The target is formamidopyrimidine-DNA glycosylase from Planctomycetota.

Target sequence: MPELPEVETMRRGLLPIVGRQVVDVLKLPCPRKPIAVVPRIDHMRRRMVGETVEAIDRVGKRVVVVLASGDRLVIEPRMTGLVLVADPPDPLYLRLRFDVSGRKPTSFYYWDRRGLGNVRLYSPAEFTTQLGPEKLGPDALVMTADEYRSRLKASKRAVKVALLDQKVVAGIGNLYAAELLYVAGIHPEMACHRLTRDQWQRLADASVAVLEEAIRYEGSTLGDGTYRNALNQNGSYQNLHRVYGREGLPCPQCGTAIQRTVQAQRATFFCAACQSKRRRPTEFAVFKRQQ

Starting minibinder sequence: EITREERGALFLAHVDIWGALRRGEDLPAARLRRFFRRLARYEGTDDGREFLDFFFESVRRDASRRQRRAIEREYRRVFR

Predicted complex (target, then binder):
């Protein structure tokens, strides 16, 4: 399921279309339940055709194609959506094709196996209303320790649950919440108001480091093979997961079996030894092993 | 190549060094040397090169000129 690293990888895969004109917008025949496309495809086509692609941006877990008009095509992959410039994993699930001027790639596609994603064309005003600071927290790649603390220091929510709240911080999902909390040495059930200033700093540092590492490895392709980059290739970060999907396997640092619990109806993976609930500042798994 | 366990340890050390860089702290030469000696075990491997590239990408982005010089000095002492 695409989170910030996977969506950023998709964004980068679309960079070759910057500066090109949109030539056509097509809804493709798919036997599955239709995805949400707003406005209707014929209206979307009329607004997009002839426009120059000015930029490819990302807002949280959404790819944003910025047109010279200021209109923004916003692609939200949700669970199984992909943005592709190459042949898809299975052409049965292609939903939309966008044709562009110039040399190859001459098209990009929205592909979605489960059809839970959406594609929306916003005016500048609509974009601000729907995806502005009232709807989304700061991007996880630039979120600071002070911002985490100021938003969450009074919260009684478990830190893992709070990290999944896109109004608090944009781009972190279930996979990367588990990975970054492991790196920060913070128990996923720890209530936000109980975190120390040092723990907020470790969280902020871990968030950026883990997400950037995952982007370098082009995201995670899980066992069901749903995520692919824009060239229909697997990500590689799944080979570097420390806790996610590793219940019963040894913690890479201490050897303690990775535990699985459930928080807000989602699986949570952690090392109880490295991610102690005790309020002990500076106790980090690496430091303990090295001492 | 680098095992999952060893990569985990190297990554945590990297995050600790990177956090100190962002806070403007000077890093003890011994700590940098220990990190580089650990990484040097994988010199000549694809994993070792990829990790070193990742580390120096972070240094170039976030280290001050003084911090970068100190890091490069300790790197050269270990990797010759």
């Amino acid at each position: 399921m695409p989170e910030l690293p996977e969506v950023e990888t998709m964004r980068r895969g679309l960079l070759p279309i910057v500066g090109r004109q949109v030539v056509d917008v097509l809804k493709l025949p798919c036997p599955r339940k239709p995805i949400a496309v707003v406005p209707r495809i014929d209206h979307m086509r009329r607004r997009m055709v002839g426009e120059t692609v000015e930029a490819i941006d990302r807002v949280g877990k959404r790819v944003v194609v910025v047109l010279a008009s200021g209109d923004r095509l916003v692609i939200e992959p949700r669970m199984t959506g992909l943005v592709l410039v190459a042949d898809p994993p299975d052409p049965l699930y292609l939903r939309l094709r966008f044709d562009v001027s110039g040399r190859k790639p001459t098209s990009f596609y929205y592909w979605d196996r489960r059809g839970l994603g959406n594609v929306r064309l916003y005016s500048p005003a609509e974009f601000t209303t729907q995806l502005g600071p009232e709807k989304l927290g700061p991007d996880a790649l630039v979120m600071t320790a002070d911002e985490y603390r100021s938003r969450l220091k009074a919260s009684k929510r478990a830190v893992k649950v709070a990290l999944l709240d896109q109004k608090v911080v944009a781009g972190i999902g279930n996979l990367y919440a588990a990975e970054l909390l492991y790196v920060a040495g913070i128990h996923p059930e720890m209530a936000c108001h109980r975190l120390t200033r040092d723990q907020w700093q470790r969280l902020a540092d871990a968030s950026v480091a883990v997400l950037e590492e995952a982007i370098r490895y082009e995201g995670s392709t899980l066992g069901d093979g749903t995520y692919r980059n824009a060239l229909n290739q697997n990500g590689s970060y799944q080979n570097l997961h420390r806790v996610y999907g590793r219940e019963g396997l040894p913690c890479p640092q201490c050897g303690t079996a990775i535990q699985r619990t459930v928080q807000a109806q989602r699986a949570t993976f952690f090392c109880a030894a490295c991610q102690s609930k005790r309020r002990r500042p500076t106790e980090f798994a690496v430091f303990k092993r090295q001492q | 190549e680098i095992t999952r366990e060893e990569r985990g340890a190297l990554f945590l050390a990297h995050v600790d060094i990177w956090g100190a860089l962002r806070r403007g702290e000077d890093l003890p030469a011994a700590r940098l040397r220990r990190f580089f000696r650990r990484l040097a075990r994988y010199e000549g491997t694809d994993d070792g090169r990829e990790f070193l590239d990742f580390f120096f990408e972070s240094v170039r982005r976030d280290a001050s000129r003084r911090q970068r010089r100190a890091i490069e000095r300790e790197y050269r002492r270990v990797f010759r």

All structures and binding outcomes here are computed predictions, not measurements.

Round 1. Asp53, in the binder's third helix, only grazes the target's Arg216. Can you tell whether leucine in place of Asp53 damages the interface?

Prediction: Yes, binding likely suffers relative to the starting design, and no reliable bound arrangement emerges. Even with so little contact, a negative charge near that arginine may help.

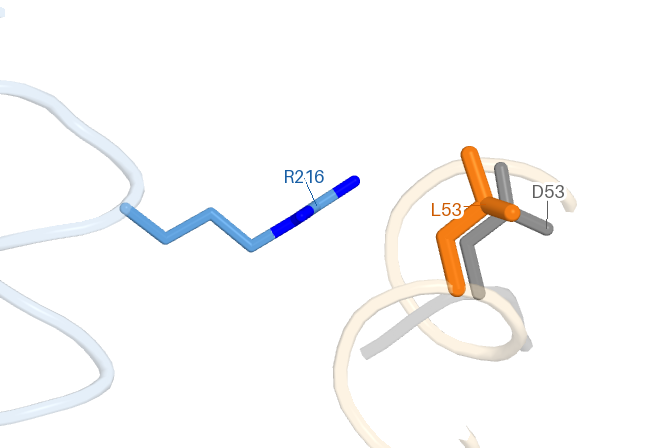
Leucine in place of Asp53 near target Arg216, with the old side chain gray, the new one orange and the target blue. These views use one predicted model apiece and draw its polar contacts as dashes; the description keeps to bonds found in a majority of the models.

Round 2. Leu12, in the binder's first helix, rests against target Val183, Gln253 and Phe284. Does phenylalanine in place of Leu12 do anything to binding?

Prediction: Yes, it is expected to weaken it. The binder's placement becomes uncertain, perhaps because the rigid ring is too bulky for this space.

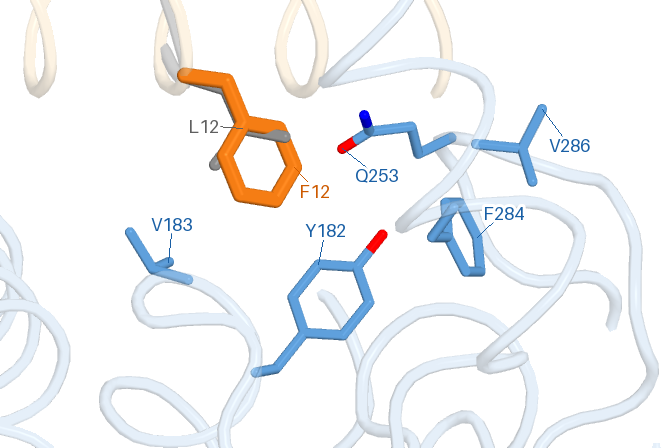
Phenylalanine in place of Leu12, with target Tyr182, Val183, Gln253, Phe284 and Val286.

Round 3. Arg38, in the binder's second helix, lies near another positive charge, target Arg289. Is alanine in place of Arg38 affinity-enhancing, affinity-reducing or affinity-neutral?

Prediction: Affinity-neutral, as modelled. Alanine makes no lasting target contact, and the repulsion it removes is probably minor. The starting design remains the running best.

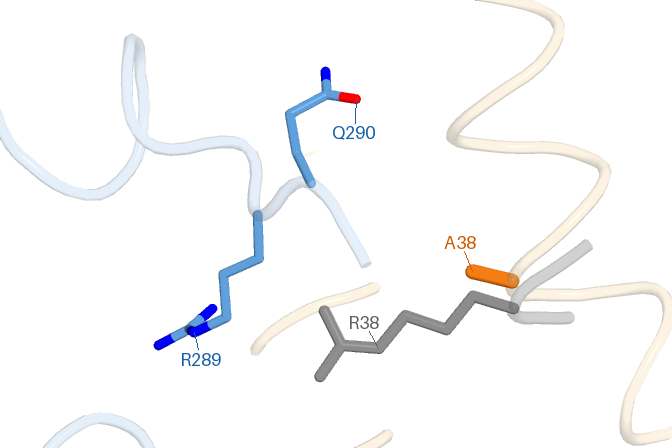
Alanine in place of Arg38, with target Arg289 and Gln290.

Round 4. Return to binder Leu12, lying against target Val183, Gln253 and Phe284. Would aspartate in place of Leu12 damage the interface?

Prediction: Yes, binding likely suffers, and the complex cannot be modelled with confidence. Burying a charge against this largely nonpolar patch probably costs favorable interactions with water and offers little in return.

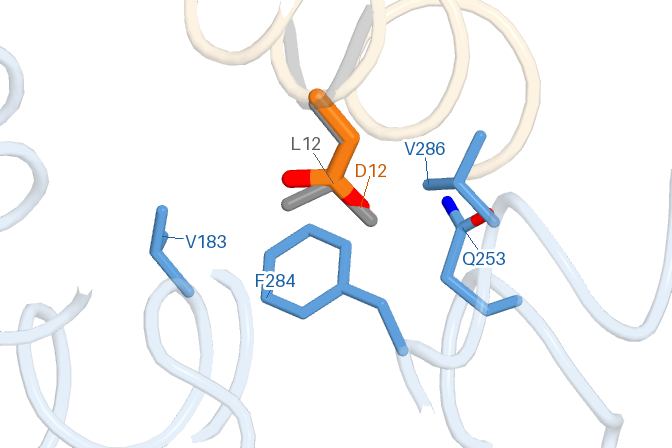
Aspartate in place of Leu12, overlaid on the earlier design's pose, with target Val183, Gln253, Phe284 and Val286.

Round 5. Arg7, in the binder's first helix, forms a salt bridge with target Glu213, hydrogen-bonds to Tyr217 and touches Leu240, close to the like-charged Arg242. Does lysine in place of Arg7 affect binding at all?

Prediction: Yes, it likely weakens it, leaving no dependable pose. Lysine keeps the charge, so the site may need arginine's reach and its flat, hydrogen-bonding guanidinium group.

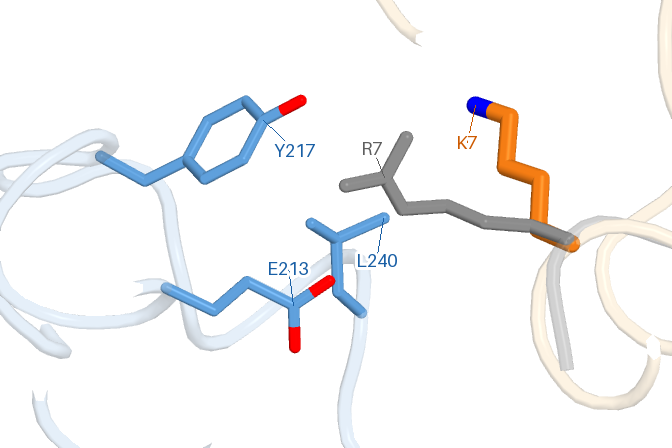
Lysine in place of Arg7, with target Glu213, Tyr217 and Leu240.

Round 6. Glu50, in the binder's third helix, brushes target Arg216 and Tyr217. How would you categorise methionine in place of Glu50: enhancing, reducing or neutral for affinity?

Prediction: Likely affinity-reducing. The binder finds no convincing placement. Methionine lacks a carboxylate, which plausibly suits the neighboring arginine and tyrosine hydroxyl.

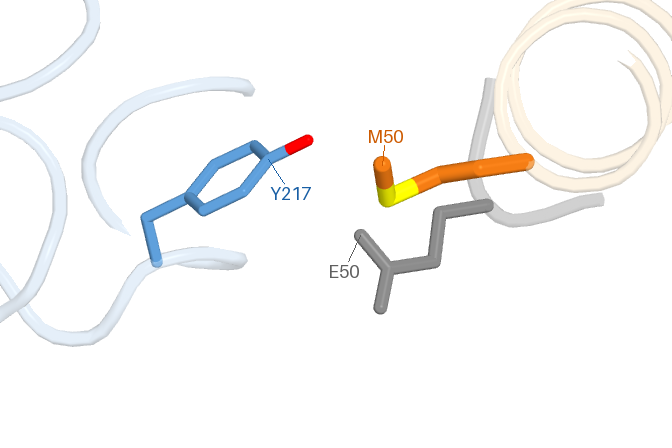
Methionine in place of Glu50, with target Tyr217.

Round 7. Arg4, early in the binder's first helix, hydrogen-bonds to the backbone of target His241 and leans on Pro252 and the like-charged Arg246. Can you tell whether methionine in place of Arg4 harms the interface?

Prediction: Yes, binding likely suffers, and the bound geometry is unclear. Methionine's side chain cannot donate a hydrogen bond, a loss that may outweigh any relief from repulsion.

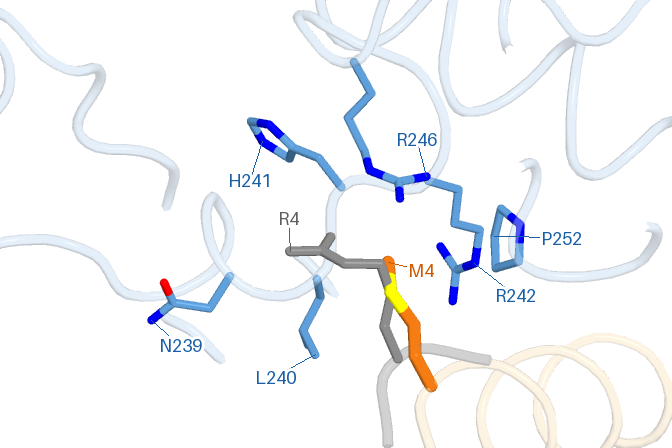
Methionine in place of Arg4, with target residues including His241, Arg246 and Pro252.

Round 8. Phe11, in the binder's first helix, nestles among target Val183, Ala209, Val210, Glu213 and Arg242. Does tyrosine in place of Phe11 do anything to binding?

Prediction: Yes, computed binding weakens, with no trustworthy pose. The added hydroxyl may find neither room nor a hydrogen-bonding partner in this pocket.

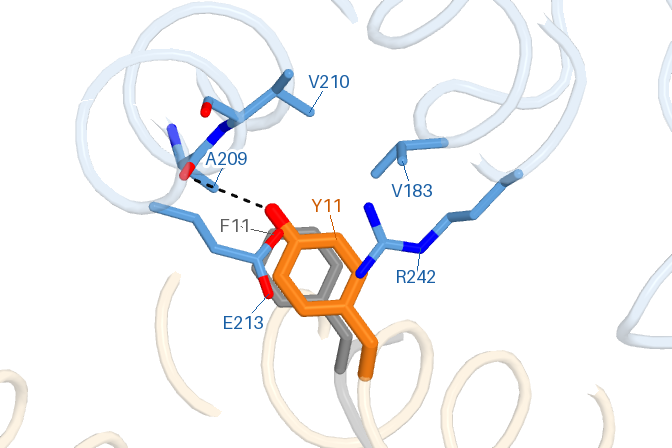
Tyrosine in place of Phe11, with target Val183, Ala209, Val210, Glu213 and Arg242.

Round 9. Binder Arg4 still bonds to the target's His241 backbone and touches Arg246 and Pro252. Is histidine in place of Arg4 affinity-enhancing, affinity-reducing or affinity-neutral?

Prediction: Likely affinity-neutral, so arginine stays. Histidine keeps the His241 bond and Pro252 contact and avoids Arg246, while binder Glu5 loses touch with Pro252. Set beside methionine, this suggests that hydrogen bonding matters more here than charge.

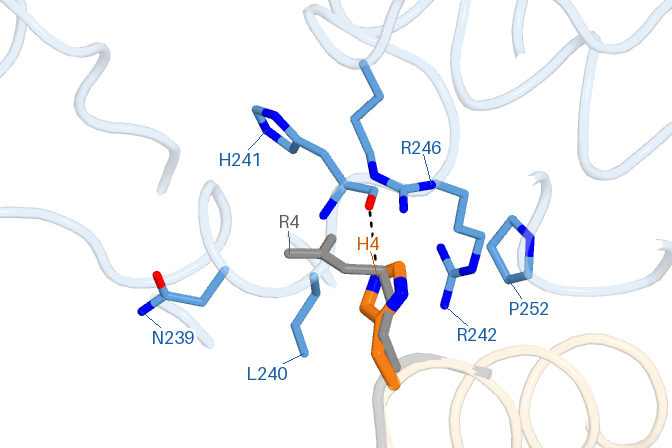
Histidine in place of Arg4, with target residues including His241, Arg246 and Pro252.

Round 10. Ala30, in the binder's second helix, has no persistent contact with the target. Would aspartate in place of Ala30 damage the interface?

Prediction: No, binding likely holds. Aspartate also stays clear of the target, presumably leaving its charge in water. The mutation is not kept.

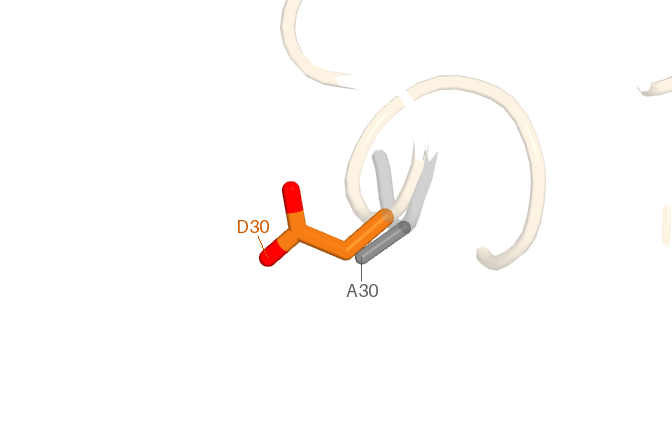
Aspartate in place of Ala30, with no target residue near enough to draw.

Round 11. Trp18, in the binder's first helix, lies against target Asp205 and Val208. Does phenylalanine in place of Trp18 affect binding at all?

Prediction: Yes, it is expected to strengthen it greatly, and this becomes the running best. Phe18 itself makes no steady target contact. Instead, binder Arg22 now meets target Val208, binder Glu50 hydrogen-bonds to target Tyr217, and binder Arg61 settles against target Glu212. The larger tryptophan may have kept the helices from seating closely.

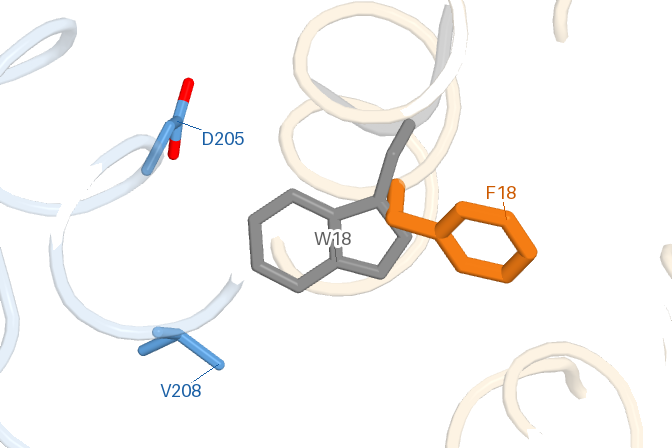
Phenylalanine in place of Trp18, with target Asp205 and Val208.

Round 12. In the running best, now carrying Phe18, Leu12 touches target Val183 and Gln253. How would you categorise valine in place of Leu12: enhancing, reducing or neutral?

Prediction: Affinity-neutral, as computed, so leucine stays. Valine keeps those contacts and adds target Tyr182. Nearby contacts shift: for example, binder Glu5 gains a salt bridge to target Arg246, while binder Val15 leaves target Asp205. Unlike phenylalanine or aspartate, a modest aliphatic side chain seems to fit.

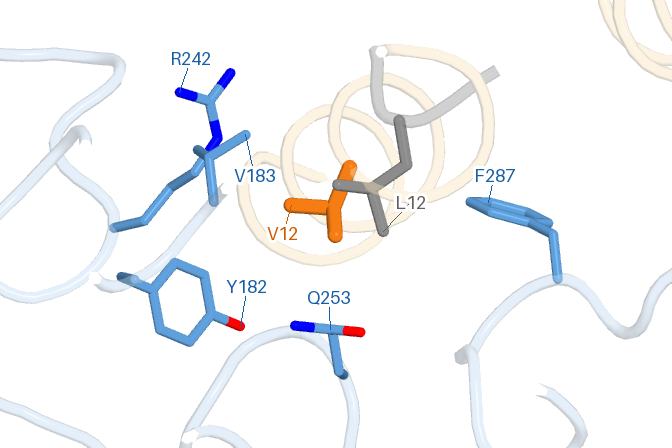
Valine in place of Leu12, with target residues including Tyr182, Val183 and Gln253.

Round 13. Phe54, in the binder's third helix, rests on target Glu213 and Arg216. Can you tell whether methionine in place of Phe54 damages the interface?

Prediction: No, binding likely holds. Methionine covers the same residues, and binder Phe18 reaches target Ala209. Nonpolar bulk seems sufficient without a ring. The running best is unchanged.

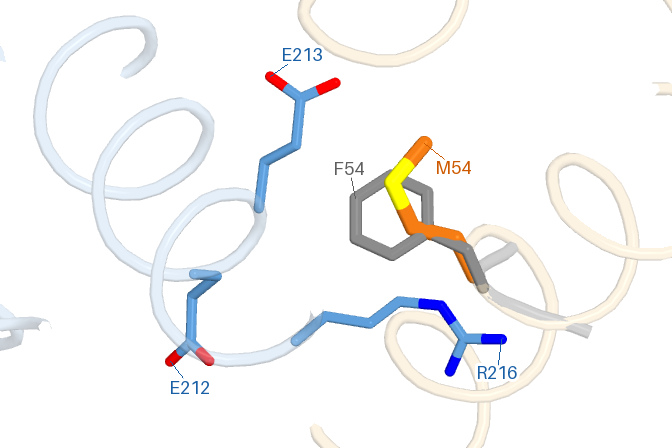
Methionine in place of Phe54, with target Glu212, Glu213 and Arg216.

Round 14. Arg31, in the binder's second helix, has no regular partner on the target. Does phenylalanine in place of Arg31 do anything to binding?

Prediction: Yes, it likely strengthens it, and Phe31 joins Phe18 in the running best. The new ring sits against target Glu283, Phe284 and Phe287. Binder Asp16 also gains a hydrogen bond to the Glu283 backbone, and binder Ala30 meets Phe287. Clustering with the target's aromatic rings probably holds this segment against the binder.

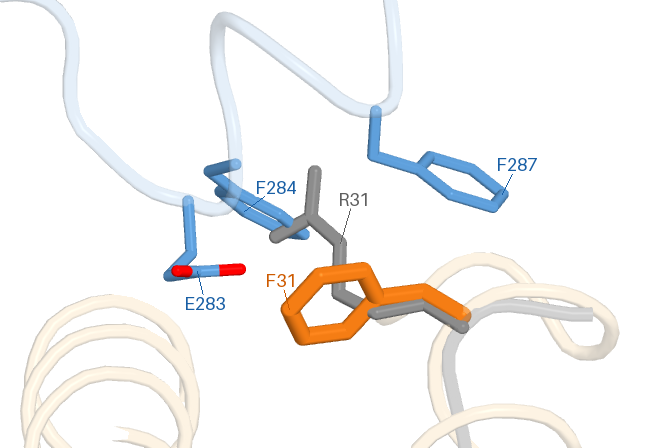
Phenylalanine in place of Arg31, with target Glu283, Phe284 and Phe287.

Round 15. Binder Arg34, a turn further along that helix, lies against target Phe287. Is alanine in place of Arg34 affinity-enhancing, affinity-reducing or affinity-neutral?

Prediction: Strongly affinity-reducing, as modelled. Alanine merely skims target Gln291. Binder Leu12 picks up target Gln253, but binder Glu50 loses its hold on target Arg216 and Tyr217. Arginine's long side chain may cover Phe287 in a way that steadies the wider interface.

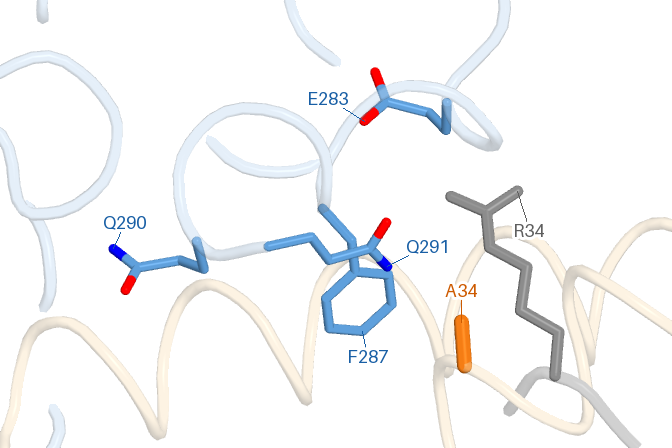
Alanine in place of Arg34, with target Glu283, Phe287, Gln290 and Gln291.

Round 16. In the running best, Glu50 forms a salt bridge with target Arg216 and both touches and hydrogen-bonds to Tyr217. Would aspartate in place of Glu50 harm the interface?

Prediction: No, binding likely holds, and glutamate stays. Aspartate preserves those interactions. Binder Arg38 gains a salt bridge to target Glu283, while binder Asp16 loses its bond to that residue's backbone. Given the earlier methionine result, the carboxylate appears to matter more than length.

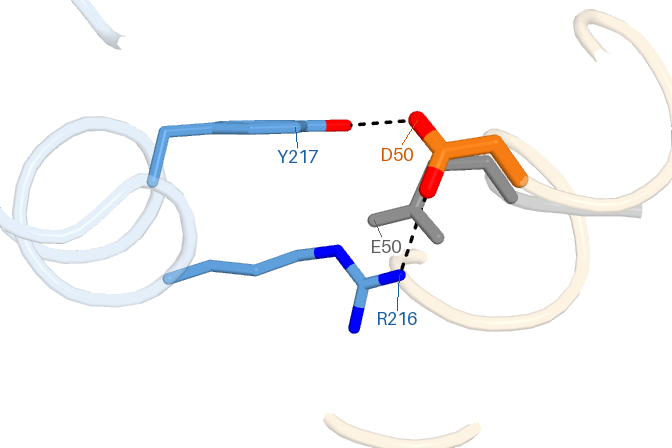
Aspartate in place of Glu50, with target Arg216 and Tyr217.

Round 17. Glu6, in the binder's first helix, makes no sustained target contact. Does aspartate in place of Glu6 affect binding at all?

Prediction: Yes, it is expected to weaken it greatly, although aspartate does not engage the target either. Among scattered changes, binder Asp16 loses its bond to target Glu283, binder Asp62 nears the like-charged target Glu212, and binder Glu25 pairs with target Lys288. These contacts do not clearly explain so large a loss. Aspartate's poorer tendency to form helices may contribute.

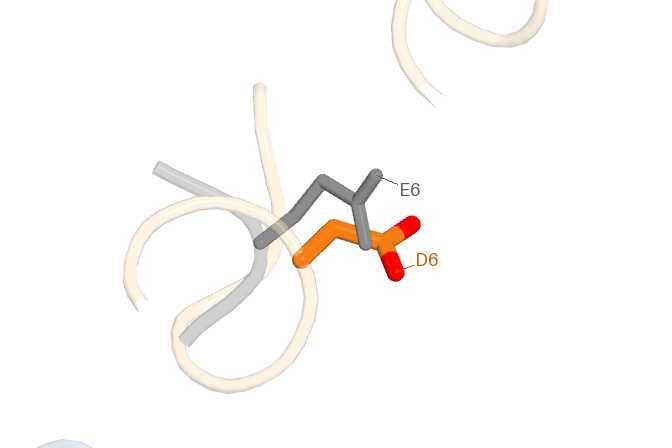
Aspartate in place of Glu6, with no target residue near enough to draw.

The best design overall carries phenylalanine in place of both Trp18 and Arg31. It is predicted to bind far better than the start, with a confidently modelled interface.

Final sequence: EITREERGALFLAHVDIFGALRRGEDLPAAFLRRFFRRLARYEGTDDGREFLDFFFESVRRDASRRQRRAIEREYRRVFR

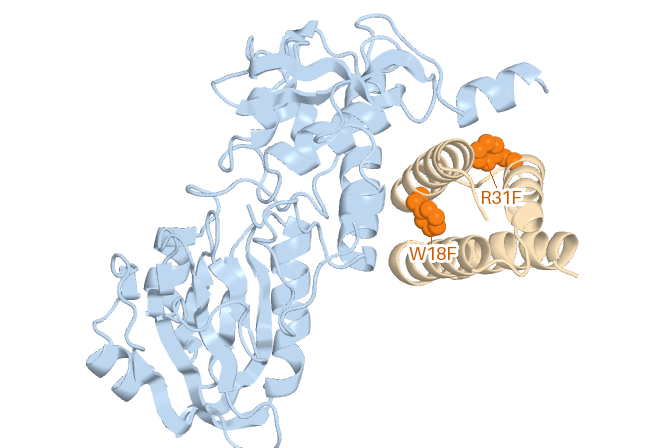
The final complex, with the target pale blue, the binder pale orange and the side chains that differ from the start as orange spheres.

On the binder's first helix, the predictions favor a hydrogen-bond donor at position 4, either arginine or histidine, for the target's His241 backbone, and arginine at 7 for target Glu213. The patch around target Val183 suits phenylalanine at 11 and leucine or valine at 12. Position 18 does much better with phenylalanine than with tryptophan.

On the second helix, they favor phenylalanine at 31 and a long arginine at 34 against the target's Phe284 and Phe287 patch. On the third, they favor an acid at 50 for target Arg216 and Tyr217, aspartate at 53, and phenylalanine or methionine at 54. Binder Arg23, Glu57 and Arg61 form modelled salt bridges to target Asp205, Arg216 and Glu212 respectively, though no mutation tests them.

The predictions argue against an aromatic ring or an acid at 12, tyrosine at 11, lysine at 7, nonpolar replacements at 4, 50 and 53, and alanine at 34. They also disfavor aspartate at 6, so even a conservative mutation away from the contacts deserves checking.